Reading a minibinder interface on a DUF3617 protein

Methionine is the signature residue of this site, its flexible, oily side chain recurring across helices, strands and loops. The target is a DUF3617 domain-containing protein from Alteripontixanthobacter maritimus, and the binder is a helical miniprotein of 70 residues. All structures and outcomes here are predicted by a model, and none is measured in an experiment.

Target sequence: MRYSYAVILAFALTLAACGSDPATPMDEEELLARADALVMPKAGLYNASTEMLEFDVAGLPPQQADRMKDMMSGMRGAPQSYCLTQADVEGGFKESLRRLNQKQGESCDFTAFETDGDDVDAAMSCSVPGGGTADIEMDGTVSAEQQDMVMTITTSSSMIPGGKMTMKMRTTAEYSGPCG

Starting binder: SDLSEALGEFIRSPVRYVALFPGMDASRPEMLRALSSPEFKRRVERYLRETGDDDDPDEVIANMERAVRQ

Predicted starting complex, target first:
Amino acid sequence: MRYSYAVILAFALTLAACGSDPATPMDEEELLARADALVMPKAGLYNASTEMLEFDVAGLPPQQADRMKDMMSGMRGAPQSYCLTQADVEGGFKESLRRLNQKQGESCDFTAFETDGDDVDAAMSCSVPGGGTADIEMDGTVSAEQQDMVMTITTSSSMIPGGKMTMKMRTTAEYSGPCG
Amino acid sequence: SDLSEALGEFIRSPVRYVALFPGMDASRPEMLRALSSPEFKRRVERYLRETGDDDDPDEVIANMERAVRQ
Repeated sequence: MRYSYAVILAFALTLAACGSDPATPMDEEELLARADALVMPKAGLYNASTEMLEFDVAGLPPQQADRMKDMMSGMRGAPQSYCLTQADVEGGFKESLRRLNQKQGESCDFTAFETDGDDVDAAMSCSVPGGGTADIEMDGTVSAEQQDMVMTITTSSSMIPGGKMTMKMRTTAEYSGPCG
Repeated sequence: SDLSEALGEFIRSPVRYVALFPGMDASRPEMLRALSSPEFKRRVERYLRETGDDDDPDEVIANMERAVRQ
């Protein structure tokens, strides 16, 4: 019995690894059902901030990549407030995805979306302006009053020096009361 | 310039994707405020000087702001 579980787990892991087609979009109905399991944030006033954790341009000489990273590290803003309306909450993830895909020359498909309580672990592939692609990995938490998301964005495009850029960002949002 | 357009794409990406989650839609105004800071302008000026690029720092930043607003 114990060895049977180990064999099954190893076999399942092997099959999962062999099924590596990360470009396969999730069915939209399944995606929305998984997203619907998340706790929606309360309508209200949020304080949010964004921090760049990593920045790399793989095809540049290290000194040039470091100069660009130093410049981009200056992109720190003070926390910002915004009002999340009840209409925004009622629109949910579906409305956010629709707005994301309305931009001309851009489209995104989720290729993984996993949740465990407040925890979210997802992957998305997008076309970007100029004919490139962006691959986005998301890992974090979403709860009624607090969100904390780490996103790793890898963009491949002929417009990028060295052809590929990787950026890791952390965004947090915290409920601070009703909108004014 | 090609540099301005590339930098615009670098900065637009986090704003676009963070907004997927309804509670995190503040990234655009936060980024626009960061782009207007004197500290960021000094860093852009330093980058252009050190790489021998004679682009106008104000035009580089304006292009990045346009990218974030899209």

Each variant mutates the binder and is compared with the reference, the best design so far, which is initially the starting binder.

1. What does L35A do in helix 2?

Result: Predicted binding is weaker. Leu35 rests against the target's Met75, and with alanine there the model cannot place the binder reliably. A lone methyl group probably offers the methionine too little nonpolar surface.

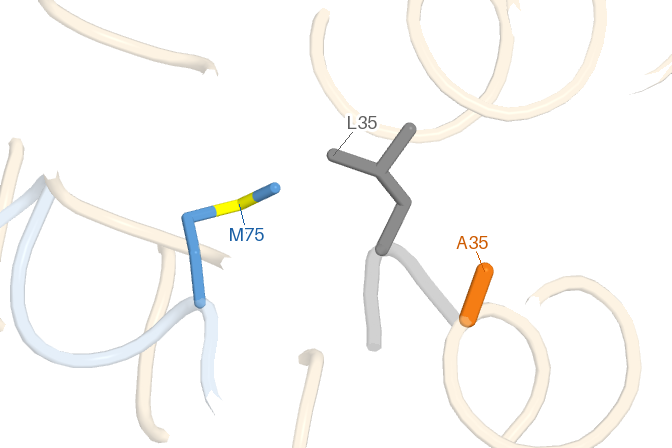
L35A beside Met75, with the old side chain gray, the new one orange and target residues blue. Each close-up shows one of several predicted models, with close polar atoms joined by dashes; the text follows the consensus of the predictions, so the two can differ.

2. How does the binder respond to R16F in helix 1 together with M31K in helix 2?

Result: The pair is predicted to weaken binding greatly. Arg16 lies against the target's Leu100 and forms a salt bridge with its Glu106, while Met31 touches target Met75. The variant has no dependable pose. Losing a charge pair or putting a charge beside methionine could each be responsible.

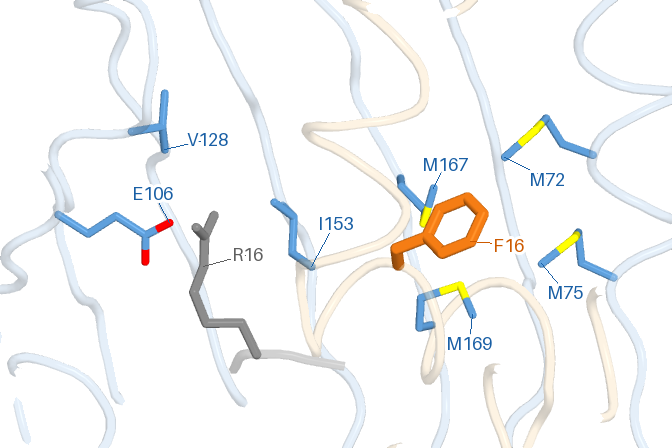
R16F, with target residues including Glu106, Val128 and Ile153.

3. What follows from E9Q, which removes a charge from helix 1?

Result: The variant is inferior by the computed score. Glu9 only grazes the target's Pro129, Gln9 has no lasting partner, and the binder docks differently. So faint a contact does not explain the outcome.

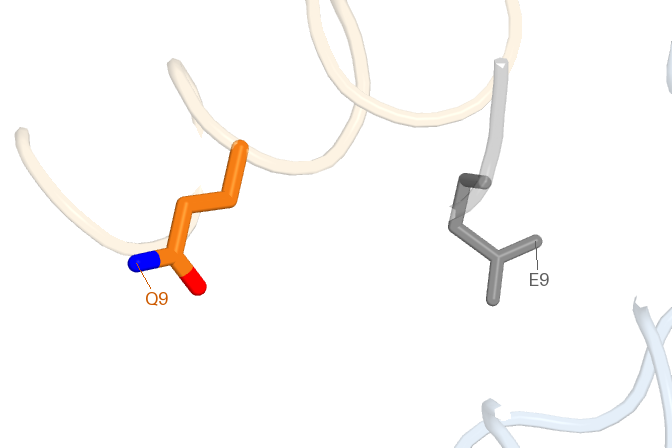
E9Q, with no target residue near enough to draw.

4. What about S27T, which adds a methyl group in helix 2?

Result: Predicted binding is stronger, and this variant becomes the reference. Ser27 merely brushes the target's Thr50 and Thr171, whereas Thr27 hydrogen-bonds to Thr50. Branching may hold the hydroxyl in a useful orientation, outweighing contacts lost elsewhere with target Leu97, Gly92 and Met75.

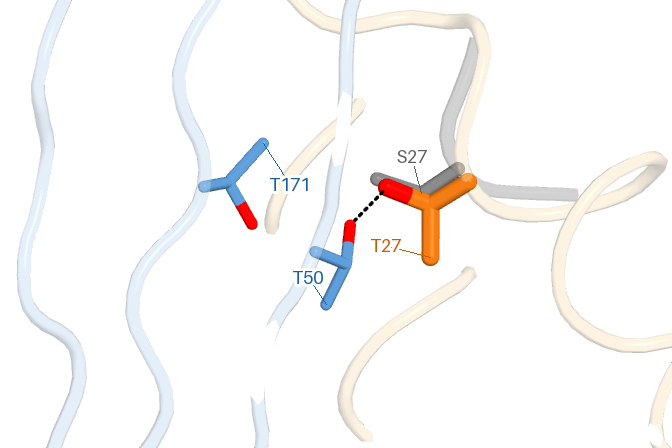
S27T beside target Thr50 and Thr171.

5. How does Y17M fare in helix 1?

Result: It is predicted to weaken binding. Tyr17 sits among the target's Leu100, Met124, Cys126, Ile136, Met151 and Ile153. Met17 instead meets target Met71 in a different pose, suggesting that the broad, rigid ring helps seat the binder in this nonpolar pocket.

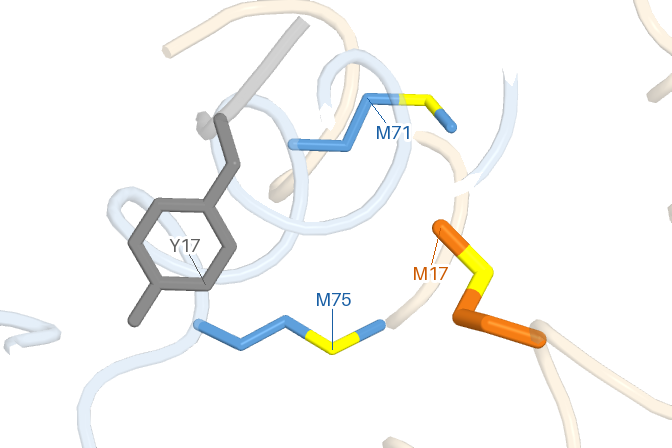
Y17M with target Met71 and Met75.

6. What happens with E5A, near the start of helix 1?

Result: Predicted binding is weaker. Glu5 leans on the target's Met159, presumably through its carbon chain, and Ala5 keeps no stable contact. The salt bridge from binder Arg16 to target Glu106 also disappears, so the cost may not be purely local.

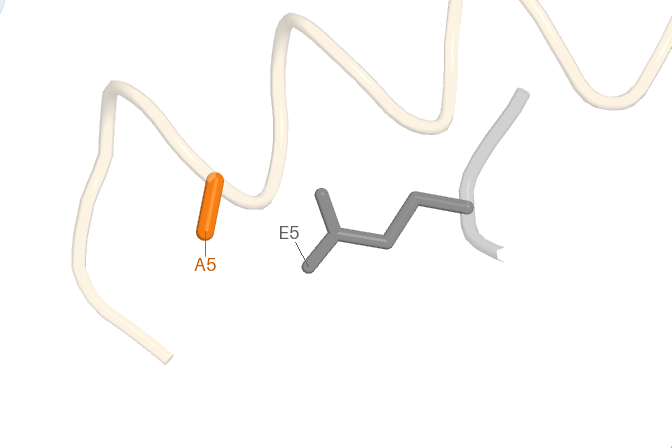
E5A, with no target residue within drawing range.

7. What comes of combining F10Q in helix 1 with E30L in helix 2?

Result: The pair is predicted to strengthen binding, and both mutations join the reference. Phe10 contacts the target's Met52, Phe55, Met72, Met165 and Met167; Gln10 keeps the last two and hydrogen-bonds to Thr155. Leu30 gives up glutamate's hydrogen bonds to target Thr50 but lies along Ala48, Ser49, Thr50 and Gln80. An amide may suit the hydroxyl of Thr155, and leucine is cheaper to bury than a charge, but neither mutation can be credited alone.

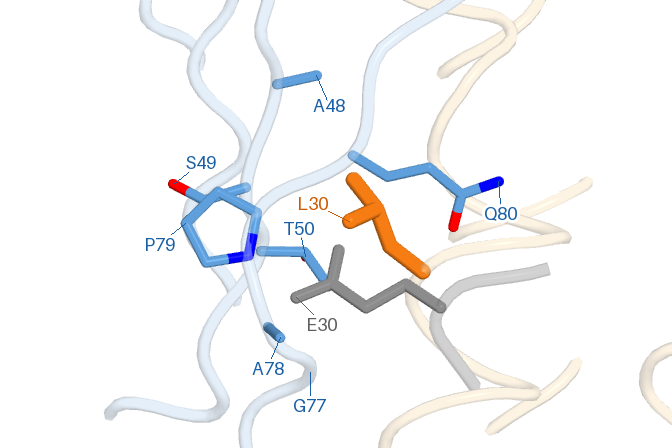
E30L with target residues including Ala48, Ser49, Thr50 and Gln80.

8. And L7E in helix 1 with R43I in helix 3?

Result: This variant is inferior by the computed score. Leu7 nestles against the target's Phe55 and Met68, while Arg43 touches target Met71 and hydrogen-bonds to the Ser73 backbone. In the altered pose, Glu7 has no regular partner and Ile43 meets target Leu60, Met68 and Met71. A charge facing an oily patch and a lost hydrogen bond are both plausible causes.

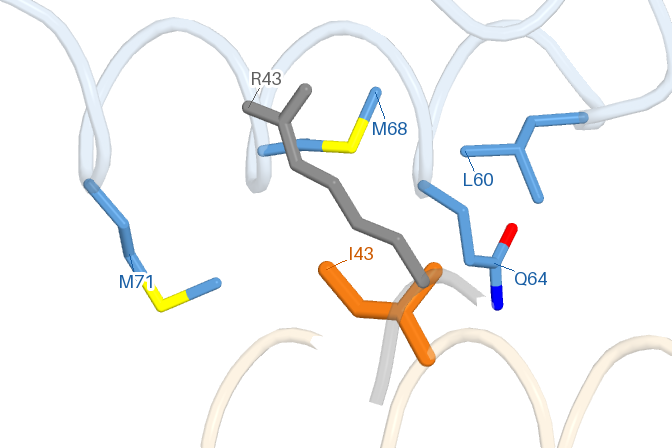
R43I with target Leu60, Gln64, Met68 and Met71.

9. What does L20M do at the end of helix 1?

Result: Predicted binding is about the same, so the reference keeps leucine. Both side chains contact the target's Ser96, Leu97, Leu100, Phe110 and Met124, and methionine adds Phe93. This pocket seems to accept either nonpolar shape.

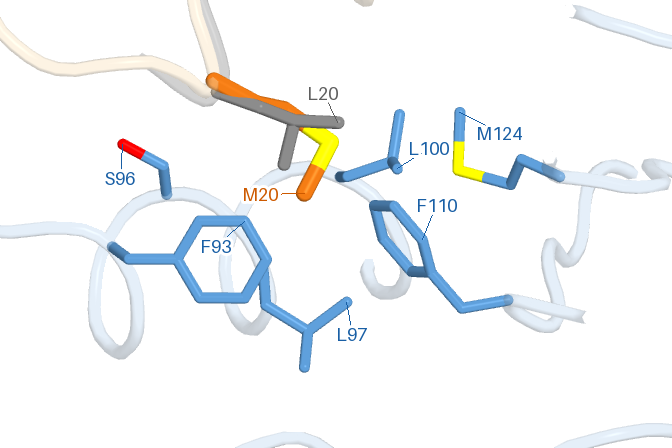
L20M among target Phe93, Ser96, Leu97, Leu100, Phe110 and Met124.

10. Returning to helix 2, what does L35Y bring?

Result: It is predicted to weaken binding. In this reference Leu35 only skims the target's Met75, while Tyr35 presses on Met72 and Met75. However, binder Met31 loses target Met75 and binder Arg33 loses target Ala78. Since alanine also fares worse, an intermediate size appears to fit best.

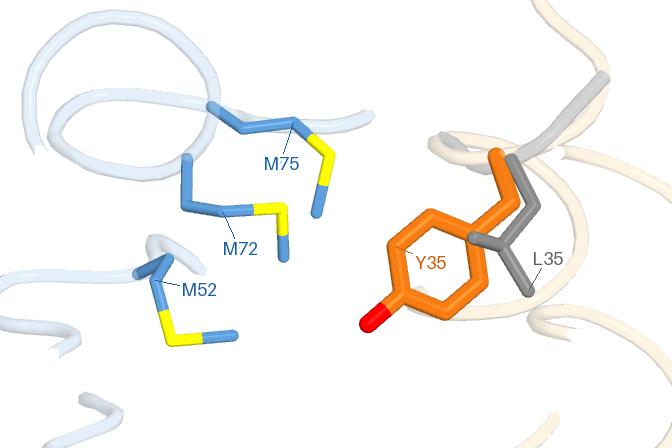
L35Y with target Met52, Met72 and Met75.

11. What is the effect of P22A, in the loop between helices 1 and 2?

Result: Predicted binding is much weaker. Pro22 fits against the target's Met40, Pro41 and Gly92, whereas Ala22 just grazes Tyr82 and Gln147. The pose shifts, and binder Leu20 and Phe21 lose some contacts. Proline's ring probably both supplies surface and shapes the loop for its neighbors.

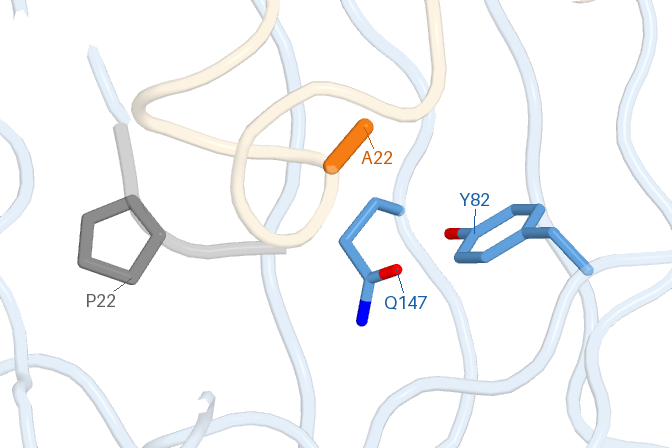
P22A with target Tyr82 and Gln147.

12. How does helix 3 take Y47A?

Result: The variant is far inferior by the computed score. Tyr47 spans Arg67, Met68 and Met71 on a target helix, and alanine retains only Met71. New contacts from binder Leu7 and Arg43 apparently cannot replace the surface the ring covers.

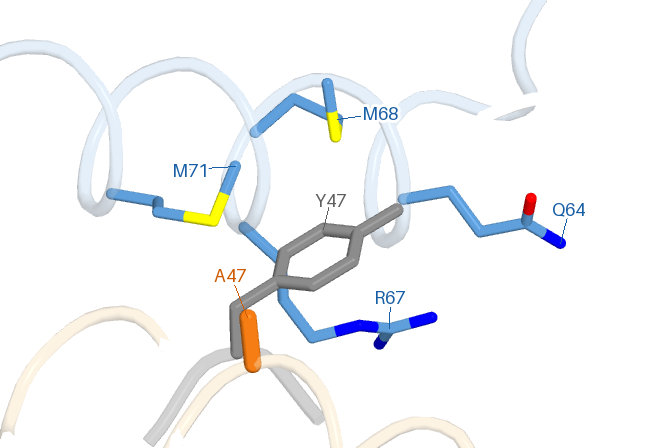
Y47A beside target Gln64, Arg67, Met68 and Met71.

13. What about A6V in helix 1?

Result: Predicted binding is essentially unchanged, and alanine stays. Either residue sits at the fringe of the target's Met159 and Met165, so the extra bulk seems to find little to engage.

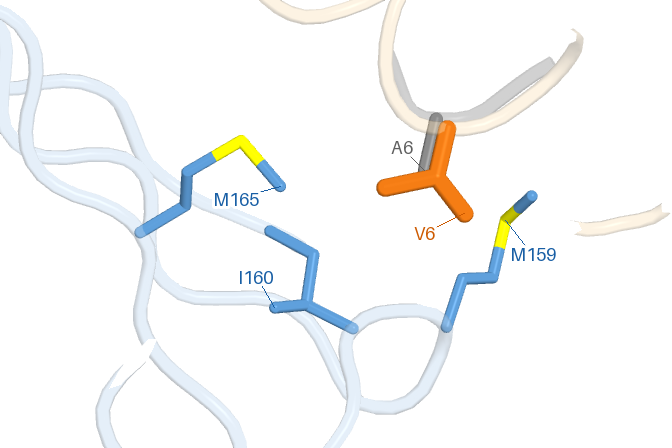
A6V near target Met159, Ile160 and Met165.

14. What follows from P14G, midway along helix 1?

Result: Predicted binding is much stronger, making this the new reference. Pro14 bears on the target's Ile153, Met167 and Met169, while Gly14 hardly touches them. Elsewhere, binder Ile11 gains target Met52 and Met72, and binder Tyr17 gains target Glu106, although Gly23 loses its backbone hydrogen bond to target Tyr82. Removing the ring may let the helix settle more favorably against the target's strands.

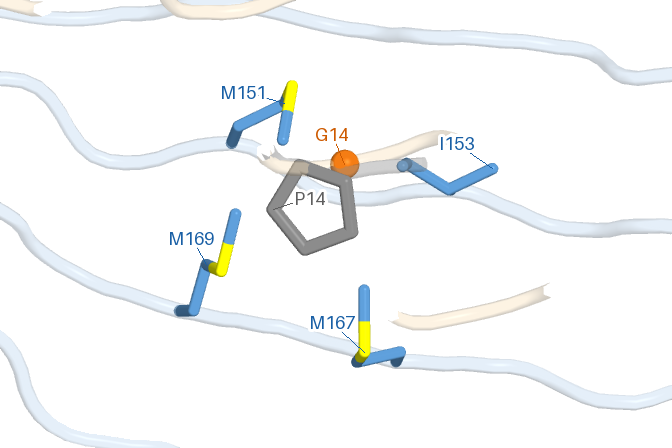
P14G facing target Met151, Ile153, Met167 and Met169.

15. How do F21L in the loop and P29E in helix 2 fare together?

Result: They are predicted to weaken binding sharply. Phe21 reaches the target's Leu38, Phe113, Val120, Met138 and Met149, but Leu21 meets only Phe93 and Met149. Pro29 brushes target Gln80, and Glu29 has no consistent contact. An underfilled pocket at position 21 is the likelier cause, though the mutations are not tested separately.

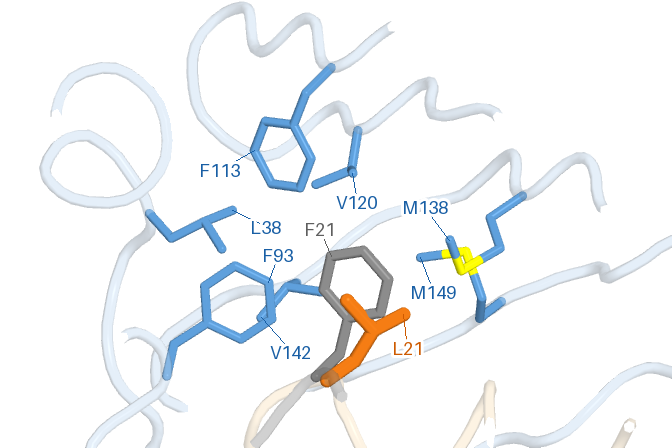
F21L with target residues including Leu38, Phe113, Val120, Met138 and Met149.

16. What does F40L do in helix 3?

Result: Predicted binding is far weaker. Phe40 covers the target's Met71, Met72 and Met75, while Leu40 touches Gly74 and Met75. Aromatic faces pair well with methionine sulfur, and the smaller leucine seems unable to span this cluster.

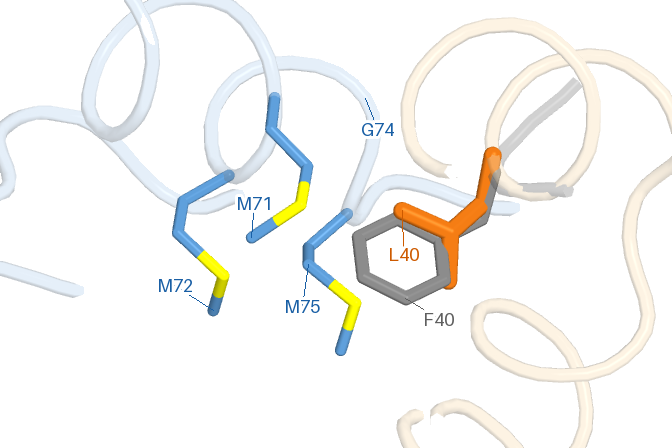
F40L beside target Met71, Met72, Gly74 and Met75.

17. What comes of V18L in helix 1 with E39L in helix 3?

Result: The variant is level with the reference by the computed score, and neither mutation is kept. Position 18 trades the target's Met149 for Met151, plausibly an even exchange. Position 39 has no sustained target contact with either side chain.

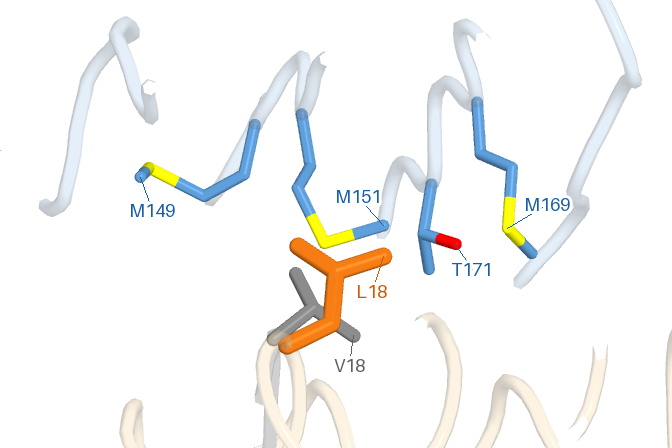
V18L with target Met149, Met151, Met169 and Thr171.

The best design overall carries F10Q, P14G, S27T and E30L. Its predicted binding is much stronger than that of the starting binder, and its interface is modelled with confidence.

Final binder: SDLSEALGEQIRSGVRYVALFPGMDATRPLMLRALSSPEFKRRVERYLRETGDDDDPDEVIANMERAVRQ

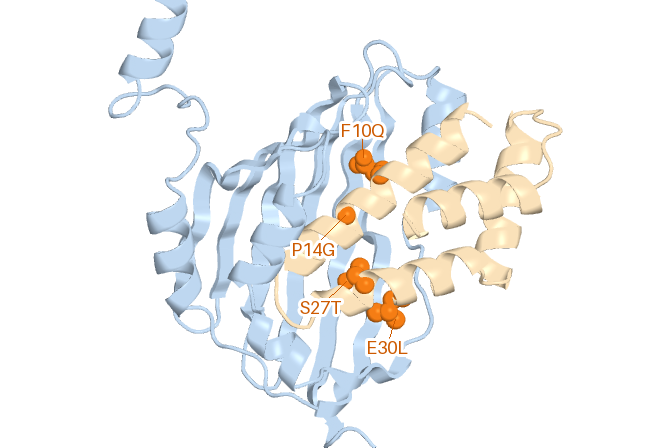
The final complex, target pale blue and binder pale orange, with side chains that differ from the start as orange spheres.

What does this target want from a binder? The predictions favor aromatic rings at binder positions 17 and 21 for the nonpolar pockets, and at 40 and 47 for the region around target Met71. They favor proline at 22, glycine over proline at 14, leucine at 35 and either leucine or methionine at 20. Leu7 and Ile11 add further nonpolar cover.

Among polar groups, they favor Thr27, which in the final model hydrogen-bonds to target Thr171, and Gln10, which bonds to target Thr155 and nearby backbone, though Gln10 is supported only in combination with Leu30. The final model also retains salt bridges from binder Arg16 to target Glu106 and from binder Glu50 to target Arg67.

The predictions argue against replacing the anchoring rings with smaller side chains and, less certainly, against charges at binder positions 7 and 31. They also caution against treating the peripheral Glu5 and Glu9 as freely replaceable, or assuming that a side chain touching more of the target makes a better design.